Side-chain swaps in a nanobody against a CopG family regulator

The starting design is a 122-residue nanobody that sits across an acidic, mostly helical surface of its target, a CopG family transcriptional regulator from Pseudonocardiaceae. All structures here are modelled, and effects on binding are predicted from them, not measured.

Target sequence: METGAEIQREVLAEVEGRRDHRRIRAMLERWQEQGVPAERLVDELTDLMLDLRAQNRADDEDAVAEVLDLLTGW

Starting nanobody, numbered sequentially along the chain: AVQLQASGGGFVQPGGSLRLSCAASGFTFSLYKMGWFRQAPGKEREFVSYIGLSGRVTYYEDSVKGRFTISRDNSKNTVYLQMNSLRAEDTATYYCAARDIYSLDRDRFDYWGQGTQVTVSS

In the nanobody's first binding loop, CDR1, Ser30 hydrogen-bonds to target Arg53. In CDR2, Leu53 and Ser54 hold target Asp69, while Arg56 forms salt bridges with target Asp62 and Glu66. CDR3 covers target Val42 and Thr72, and the binder's Phe47, Tyr50, Tyr59 and Arg106 gather around target Trp74. Each mutant is compared with the reference, the best design so far, and every swap is in the nanobody.

What do Ser30Asp, Arg56Ser and Leu104Pro do together? They are predicted to diminish binding. The mutant cannot be placed reliably, so only the old contacts offer clues. Serine cannot keep the salt bridges to target Asp62 and Glu66, and proline may distort CDR3 where leucine rests on target Thr72.

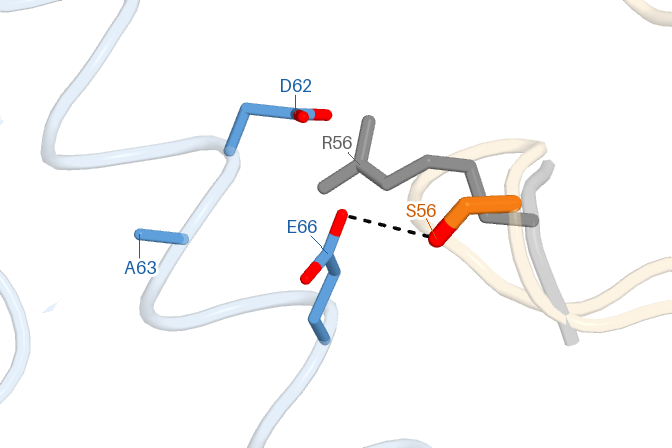
Arg56Ser, with the old side chain gray, the new one orange, and target Asp62, Ala63 and Glu66 blue. Throughout, dashed lines are the polar contacts of just the one model drawn; the text goes by what most predictions agree on, which may be fewer bonds.

How does Leu53Phe fare alongside Arg56Gly? This mutant is predicted to bind far worse. Its position is uncertain, but phenylalanine may be too bulky for leucine's place against target Leu68 and Asp69, and glycine gives up arginine's charge pairing.

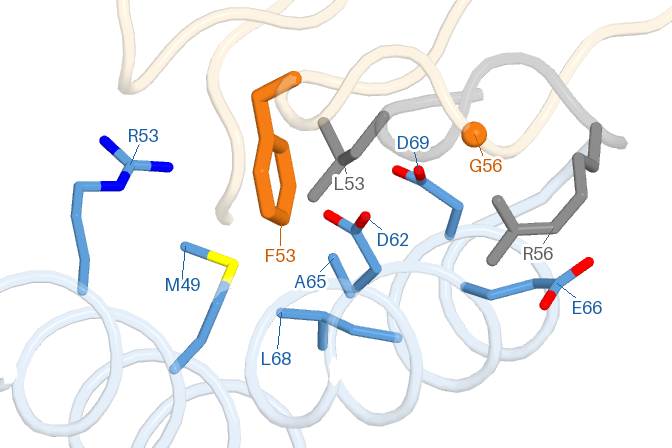
Leu53Phe and Arg56Gly near target Asp62, Glu66, Leu68 and Asp69.

What follows from Leu31Ser with Ile101Tyr? The pair is predicted to be harmful. Binder Leu31 only grazes the target, whereas Ile101 nestles among target Val42, Leu68 and Thr72. Tyrosine might crowd that patch, though there is no dependable structure to confirm it.

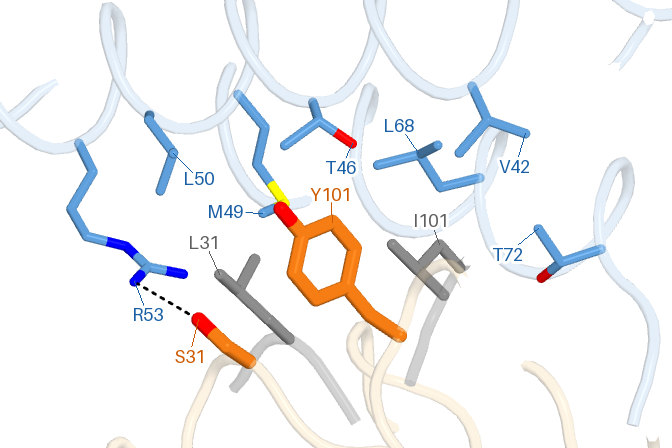
Ile101Tyr and Leu31Ser with target Val42, Thr46, Met49, Leu68 and Thr72.

And if Leu31Ser comes with Arg106Trp? Predicted binding diminishes sharply, and no clear arrangement emerges. Arginine lies against target Trp74, where a rigid, uncharged ring may fit poorly. Leu31Ser is not tested alone, so its share is unknown.

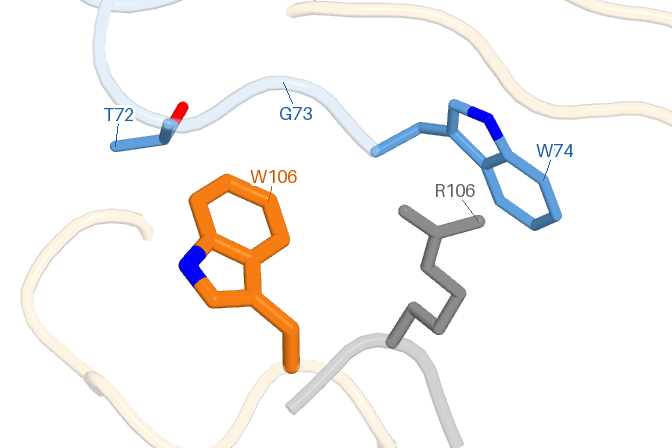
Arg106Trp, laid onto the earlier design's pose, beside target Thr72, Gly73 and Trp74.

What is the effect of Lys33Tyr plus Tyr50Phe? They are predicted to be harmless but no improvement, so the reference stays. Binder Tyr33 keeps lysine's hydrogen bonds to target Thr72 and Gly73 and also bonds to the backbone of target Leu68. Binder Phe50 still meets target Trp74. Hydrogen bonds appear elsewhere while some packing is lost, and these changes may offset each other.

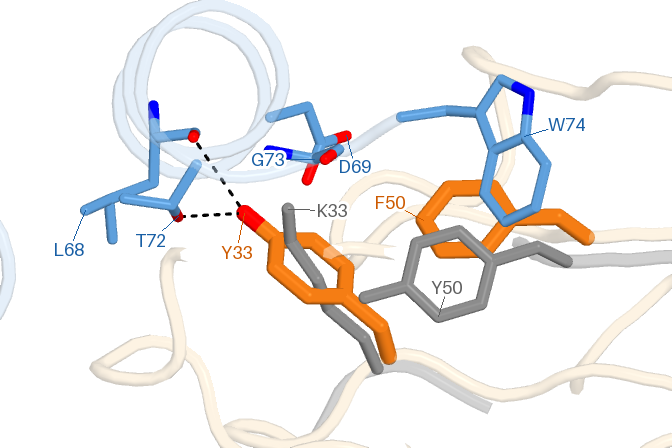
Lys33Tyr and Tyr50Phe with target Leu68, Thr72, Gly73 and Trp74.

What do Thr28Leu and Ser54His do? They are predicted to diminish binding. The mutant has no reliable placement, but in the reference binder Thr28 only skims target Arg53, whereas binder Ser54 tucks against target Ala65 and Glu66 and hydrogen-bonds to target Asp69. The larger histidine may disrupt that close fit.

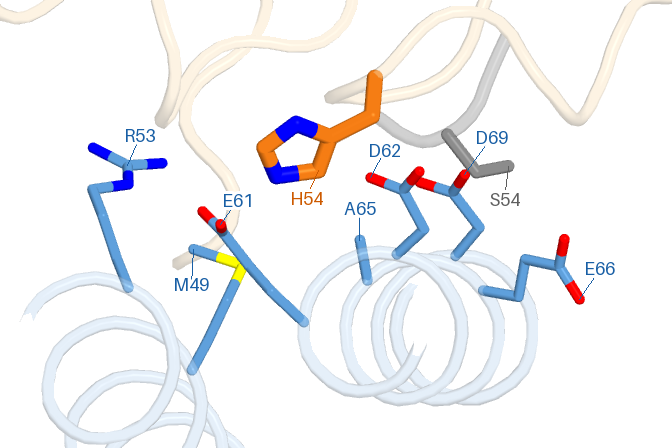
Ser54His with target Ala65, Glu66 and Asp69.

How do Ser30Thr and Ile101Val change things? They are predicted to boost binding greatly, and this mutant becomes the reference. Threonine preserves the hydrogen bond to target Arg53, while valine keeps only target Leu68 among isoleucine's partners. Binder Tyr102 now meets target Thr46 but loses its bond to target Asp43, and binder Leu104 reaches target Glu39. CDR3 may settle more comfortably, although the contacts do not fully explain so large a gain or show which swap supplies it.

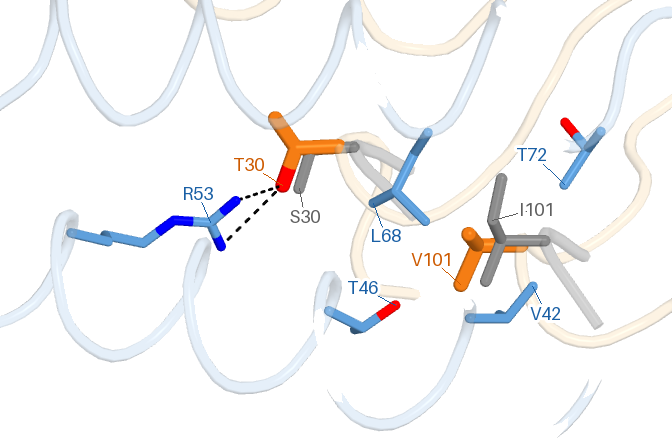
Ile101Val and Ser30Thr with target Val42, Thr46, Arg53, Leu68 and Thr72.

What about Lys33Asn with Phe109Tyr? The pair is predicted to be helpful, and both swaps are carried forward. Asparagine loses lysine's hydrogen bond to target Thr72, and tyrosine gives up phenylalanine's contact with target Trp74. The benefit may be indirect, since binder Tyr50 now presses on target Gly73 and binder Arg106 bonds to that glycine's backbone.

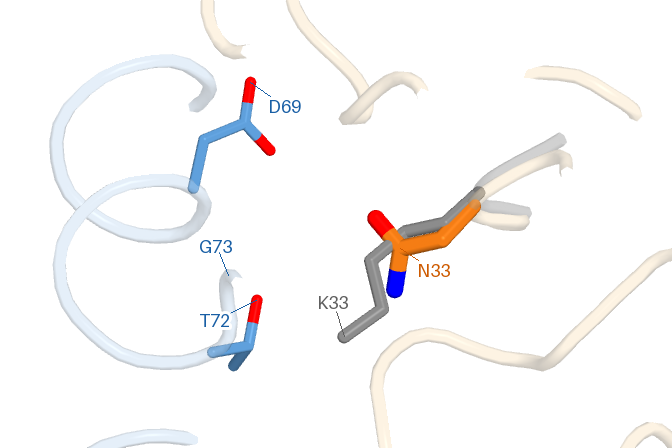
Lys33Asn beside target Asp69, Thr72 and Gly73.

What happens with Gly52His and Leu53Tyr? The mutant is predicted to bind much worse, and its placement is unresolved. In the reference, glycine lies close to target Asp69 and leucine fits against target Met49 and Leu68. Adjacent rings probably demand more room than this spot offers.

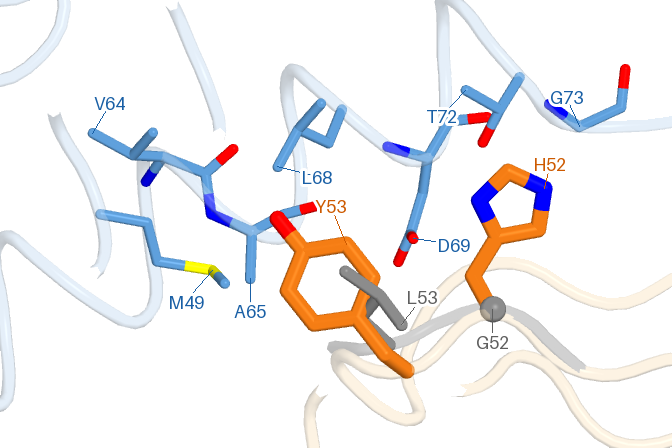
Leu53Tyr and Gly52His, laid onto the earlier design's pose, near target Met49, Leu68 and Asp69.

Where do Thr30Tyr, Val57Glu and Ser103Asn lead? This mutant is predicted to bind better and takes over as the reference. Tyrosine retains the hydrogen bond to target Arg53 and adds packing against it and target Leu50, a plausible but unisolated source of the gain. Glutamate touches target Asp69 as valine did, despite their like charges, and binder position 103 still makes no lasting contact.

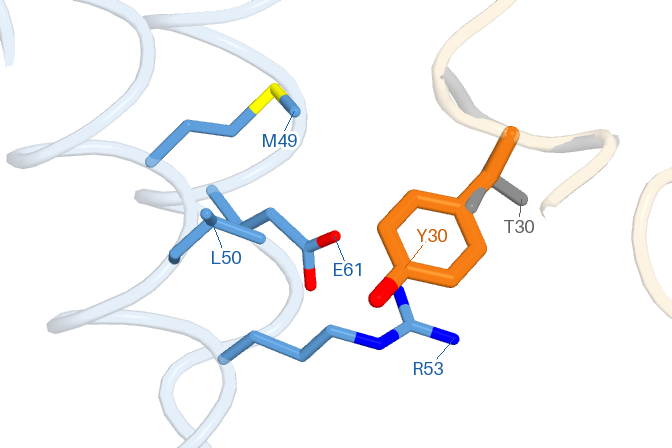
Thr30Tyr with target Met49, Leu50, Arg53 and Glu61.

How does the design respond to Tyr30Asp, Gly55Phe and Tyr59Ile? The combination is predicted to be very harmful. Aspartate gains a salt bridge to target Arg53, but loses target Leu50 and sits near the negative target Glu61. Binder Glu57 also comes close to the like charge of target Asp69. Phenylalanine merely brushes the target, and isoleucine still touches target Trp74. Repulsion and lost aromatic surface may outweigh the new bridge.

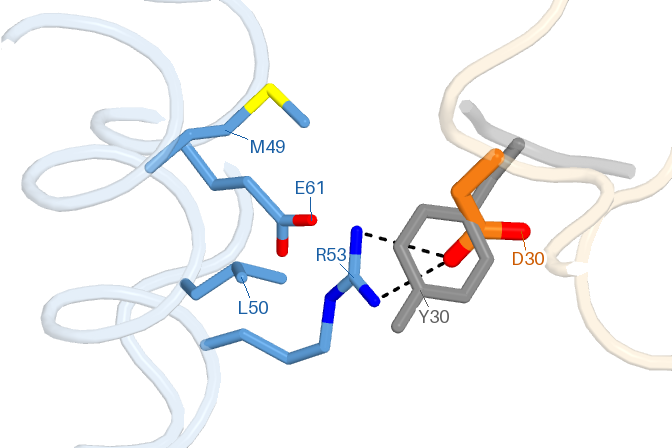
Tyr30Asp with target Leu50, Arg53 and Glu61.

What comes of Asp100Ser with Val101Ile? Predicted binding is about the same, and neither swap is kept. Binder position 100 has no stable contact either way, while isoleucine leans on target Thr46 instead of Leu68. Hydrogen bonds around target Thr72 and Gly73 reshuffle. Isoleucine's tolerated return cautions against crediting the earlier gain to valine alone.

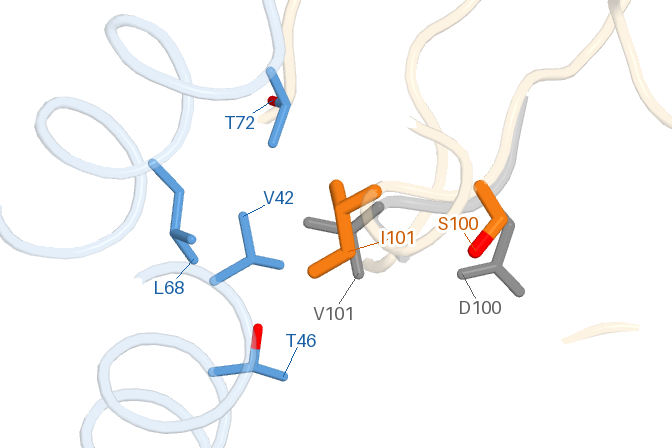
Val101Ile and Asp100Ser with target Val42, Thr46, Leu68 and Thr72.

What do Gly55Lys, Tyr59Asp and Leu104Asp bring? They are predicted to diminish binding severely. No trustworthy complex results, but the reference's Leu104 lies among target Ala38, Glu39, Val42 and Thr72. Aspartate there would put a negative charge on a partly greasy, already acidic patch. The tyrosine ring against target Trp74 disappears too.

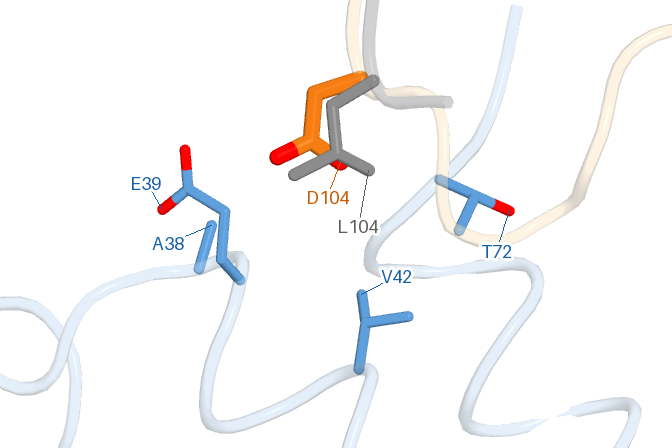
Leu104Asp, laid onto the earlier design's pose, with target Ala38, Glu39, Val42 and Thr72.

How does Arg56Ser do when paired with Tyr102Phe? The mutant is predicted to bind worse. Serine touches target Glu66 but cannot form salt bridges with it or target Asp62. Phenylalanine keeps target Thr46 and adds target Val42, so the missing positive charge seems the likelier cause, though neither swap is tested alone.

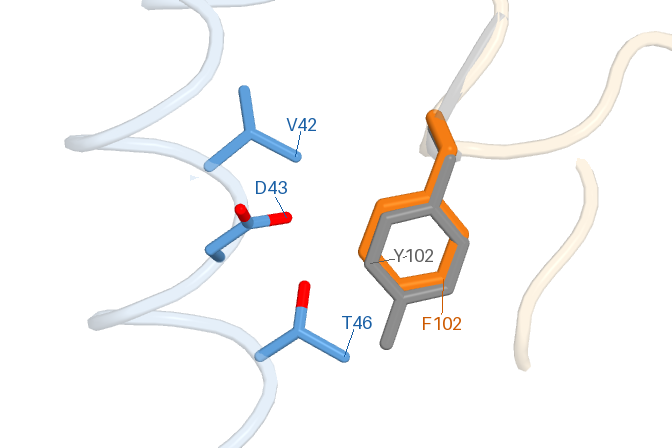
Tyr102Phe beside target Val42, Asp43 and Thr46.

How do Gly52Arg and Leu53Met affect the design? Together they are predicted to diminish binding steeply, and the mutant's position on the target is unclear. Arginine could in principle pair with target Asp69, which glycine only brushes, but like the earlier histidine it may simply lack room. The more flexible methionine may also fit less snugly than leucine against target Met49 and Leu68.

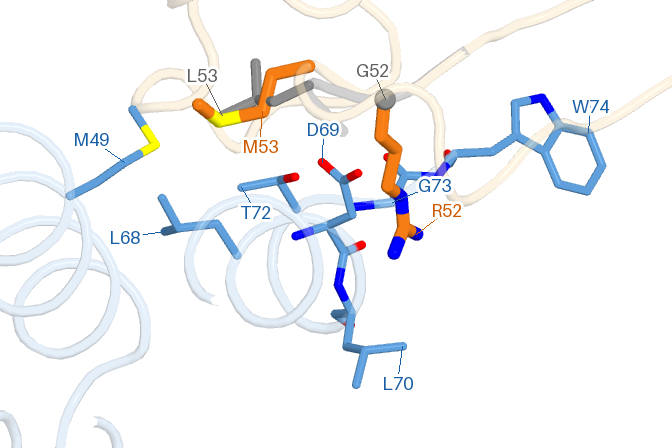
Leu53Met and Gly52Arg, laid onto the earlier design's pose, near target Met49, Leu68, Asp69 and Thr72.

What results from Gly55Gln and Tyr59Asp? These swaps are predicted to be strongly harmful. Glutamine finds no steady partner. Aspartate still touches target Trp74, but binder Phe47 parts from that ring, binder Tyr50 stops packing against target Gly73, and binder Tyr30 loses its bond to target Arg53. The binder's aromatic cluster may depend on Tyr59, although losing glycine could also strain CDR2.

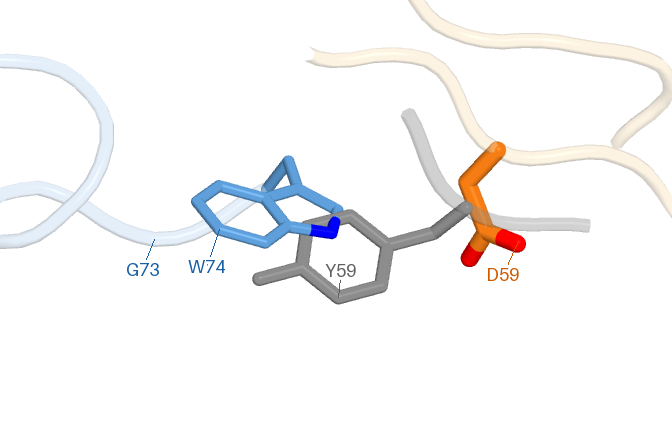
Tyr59Asp beside target Gly73 and Trp74.

The best design overall carries Ser30Tyr, Lys33Asn, Val57Glu, Ile101Val, Ser103Asn and Phe109Tyr. It is predicted to bind far better than the start, and its interface is modelled with confidence.

Final nanobody: AVQLQASGGGFVQPGGSLRLSCAASGFTFYLYNMGWFRQAPGKEREFVSYIGLSGRETYYEDSVKGRFTISRDNSKNTVYLQMNSLRAEDTATYYCAARDVYNLDRDRYDYWGQGTQVTVSS

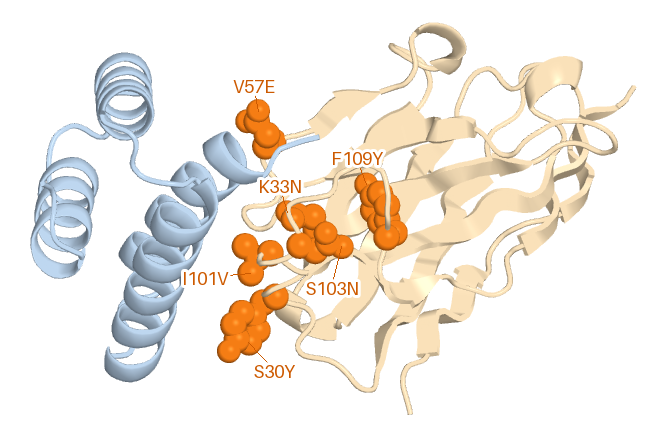
The whole final complex, with the target pale blue, the binder pale orange and the side chains that differ from the start as orange spheres.

The predictions favor a binder that surrounds target Trp74 with the aromatic Phe47, Tyr50 and Tyr59, while its Arg99 and Arg106 hydrogen-bond to the backbone of the target's tail. They favor a positive Arg56 facing target Asp62 and Glu66, and a tyrosine at binder position 30 that both packs and bonds at target Arg53. Aliphatic side chains suit the helical surface: binder Leu53 on target Met49 and Leu68, valine or isoleucine at binder position 101, and binder Leu104 by target Val42. The binder's small, polar Ser54 holds target Asp69 through both backbone and side chain.

Because the swaps come in groups, each preference remains an inference, but the predictions weigh against added bulk at binder positions 52 to 55, large rings at 101 or 106, aspartate at 30, 59 or 104, and loss of the charge at 56.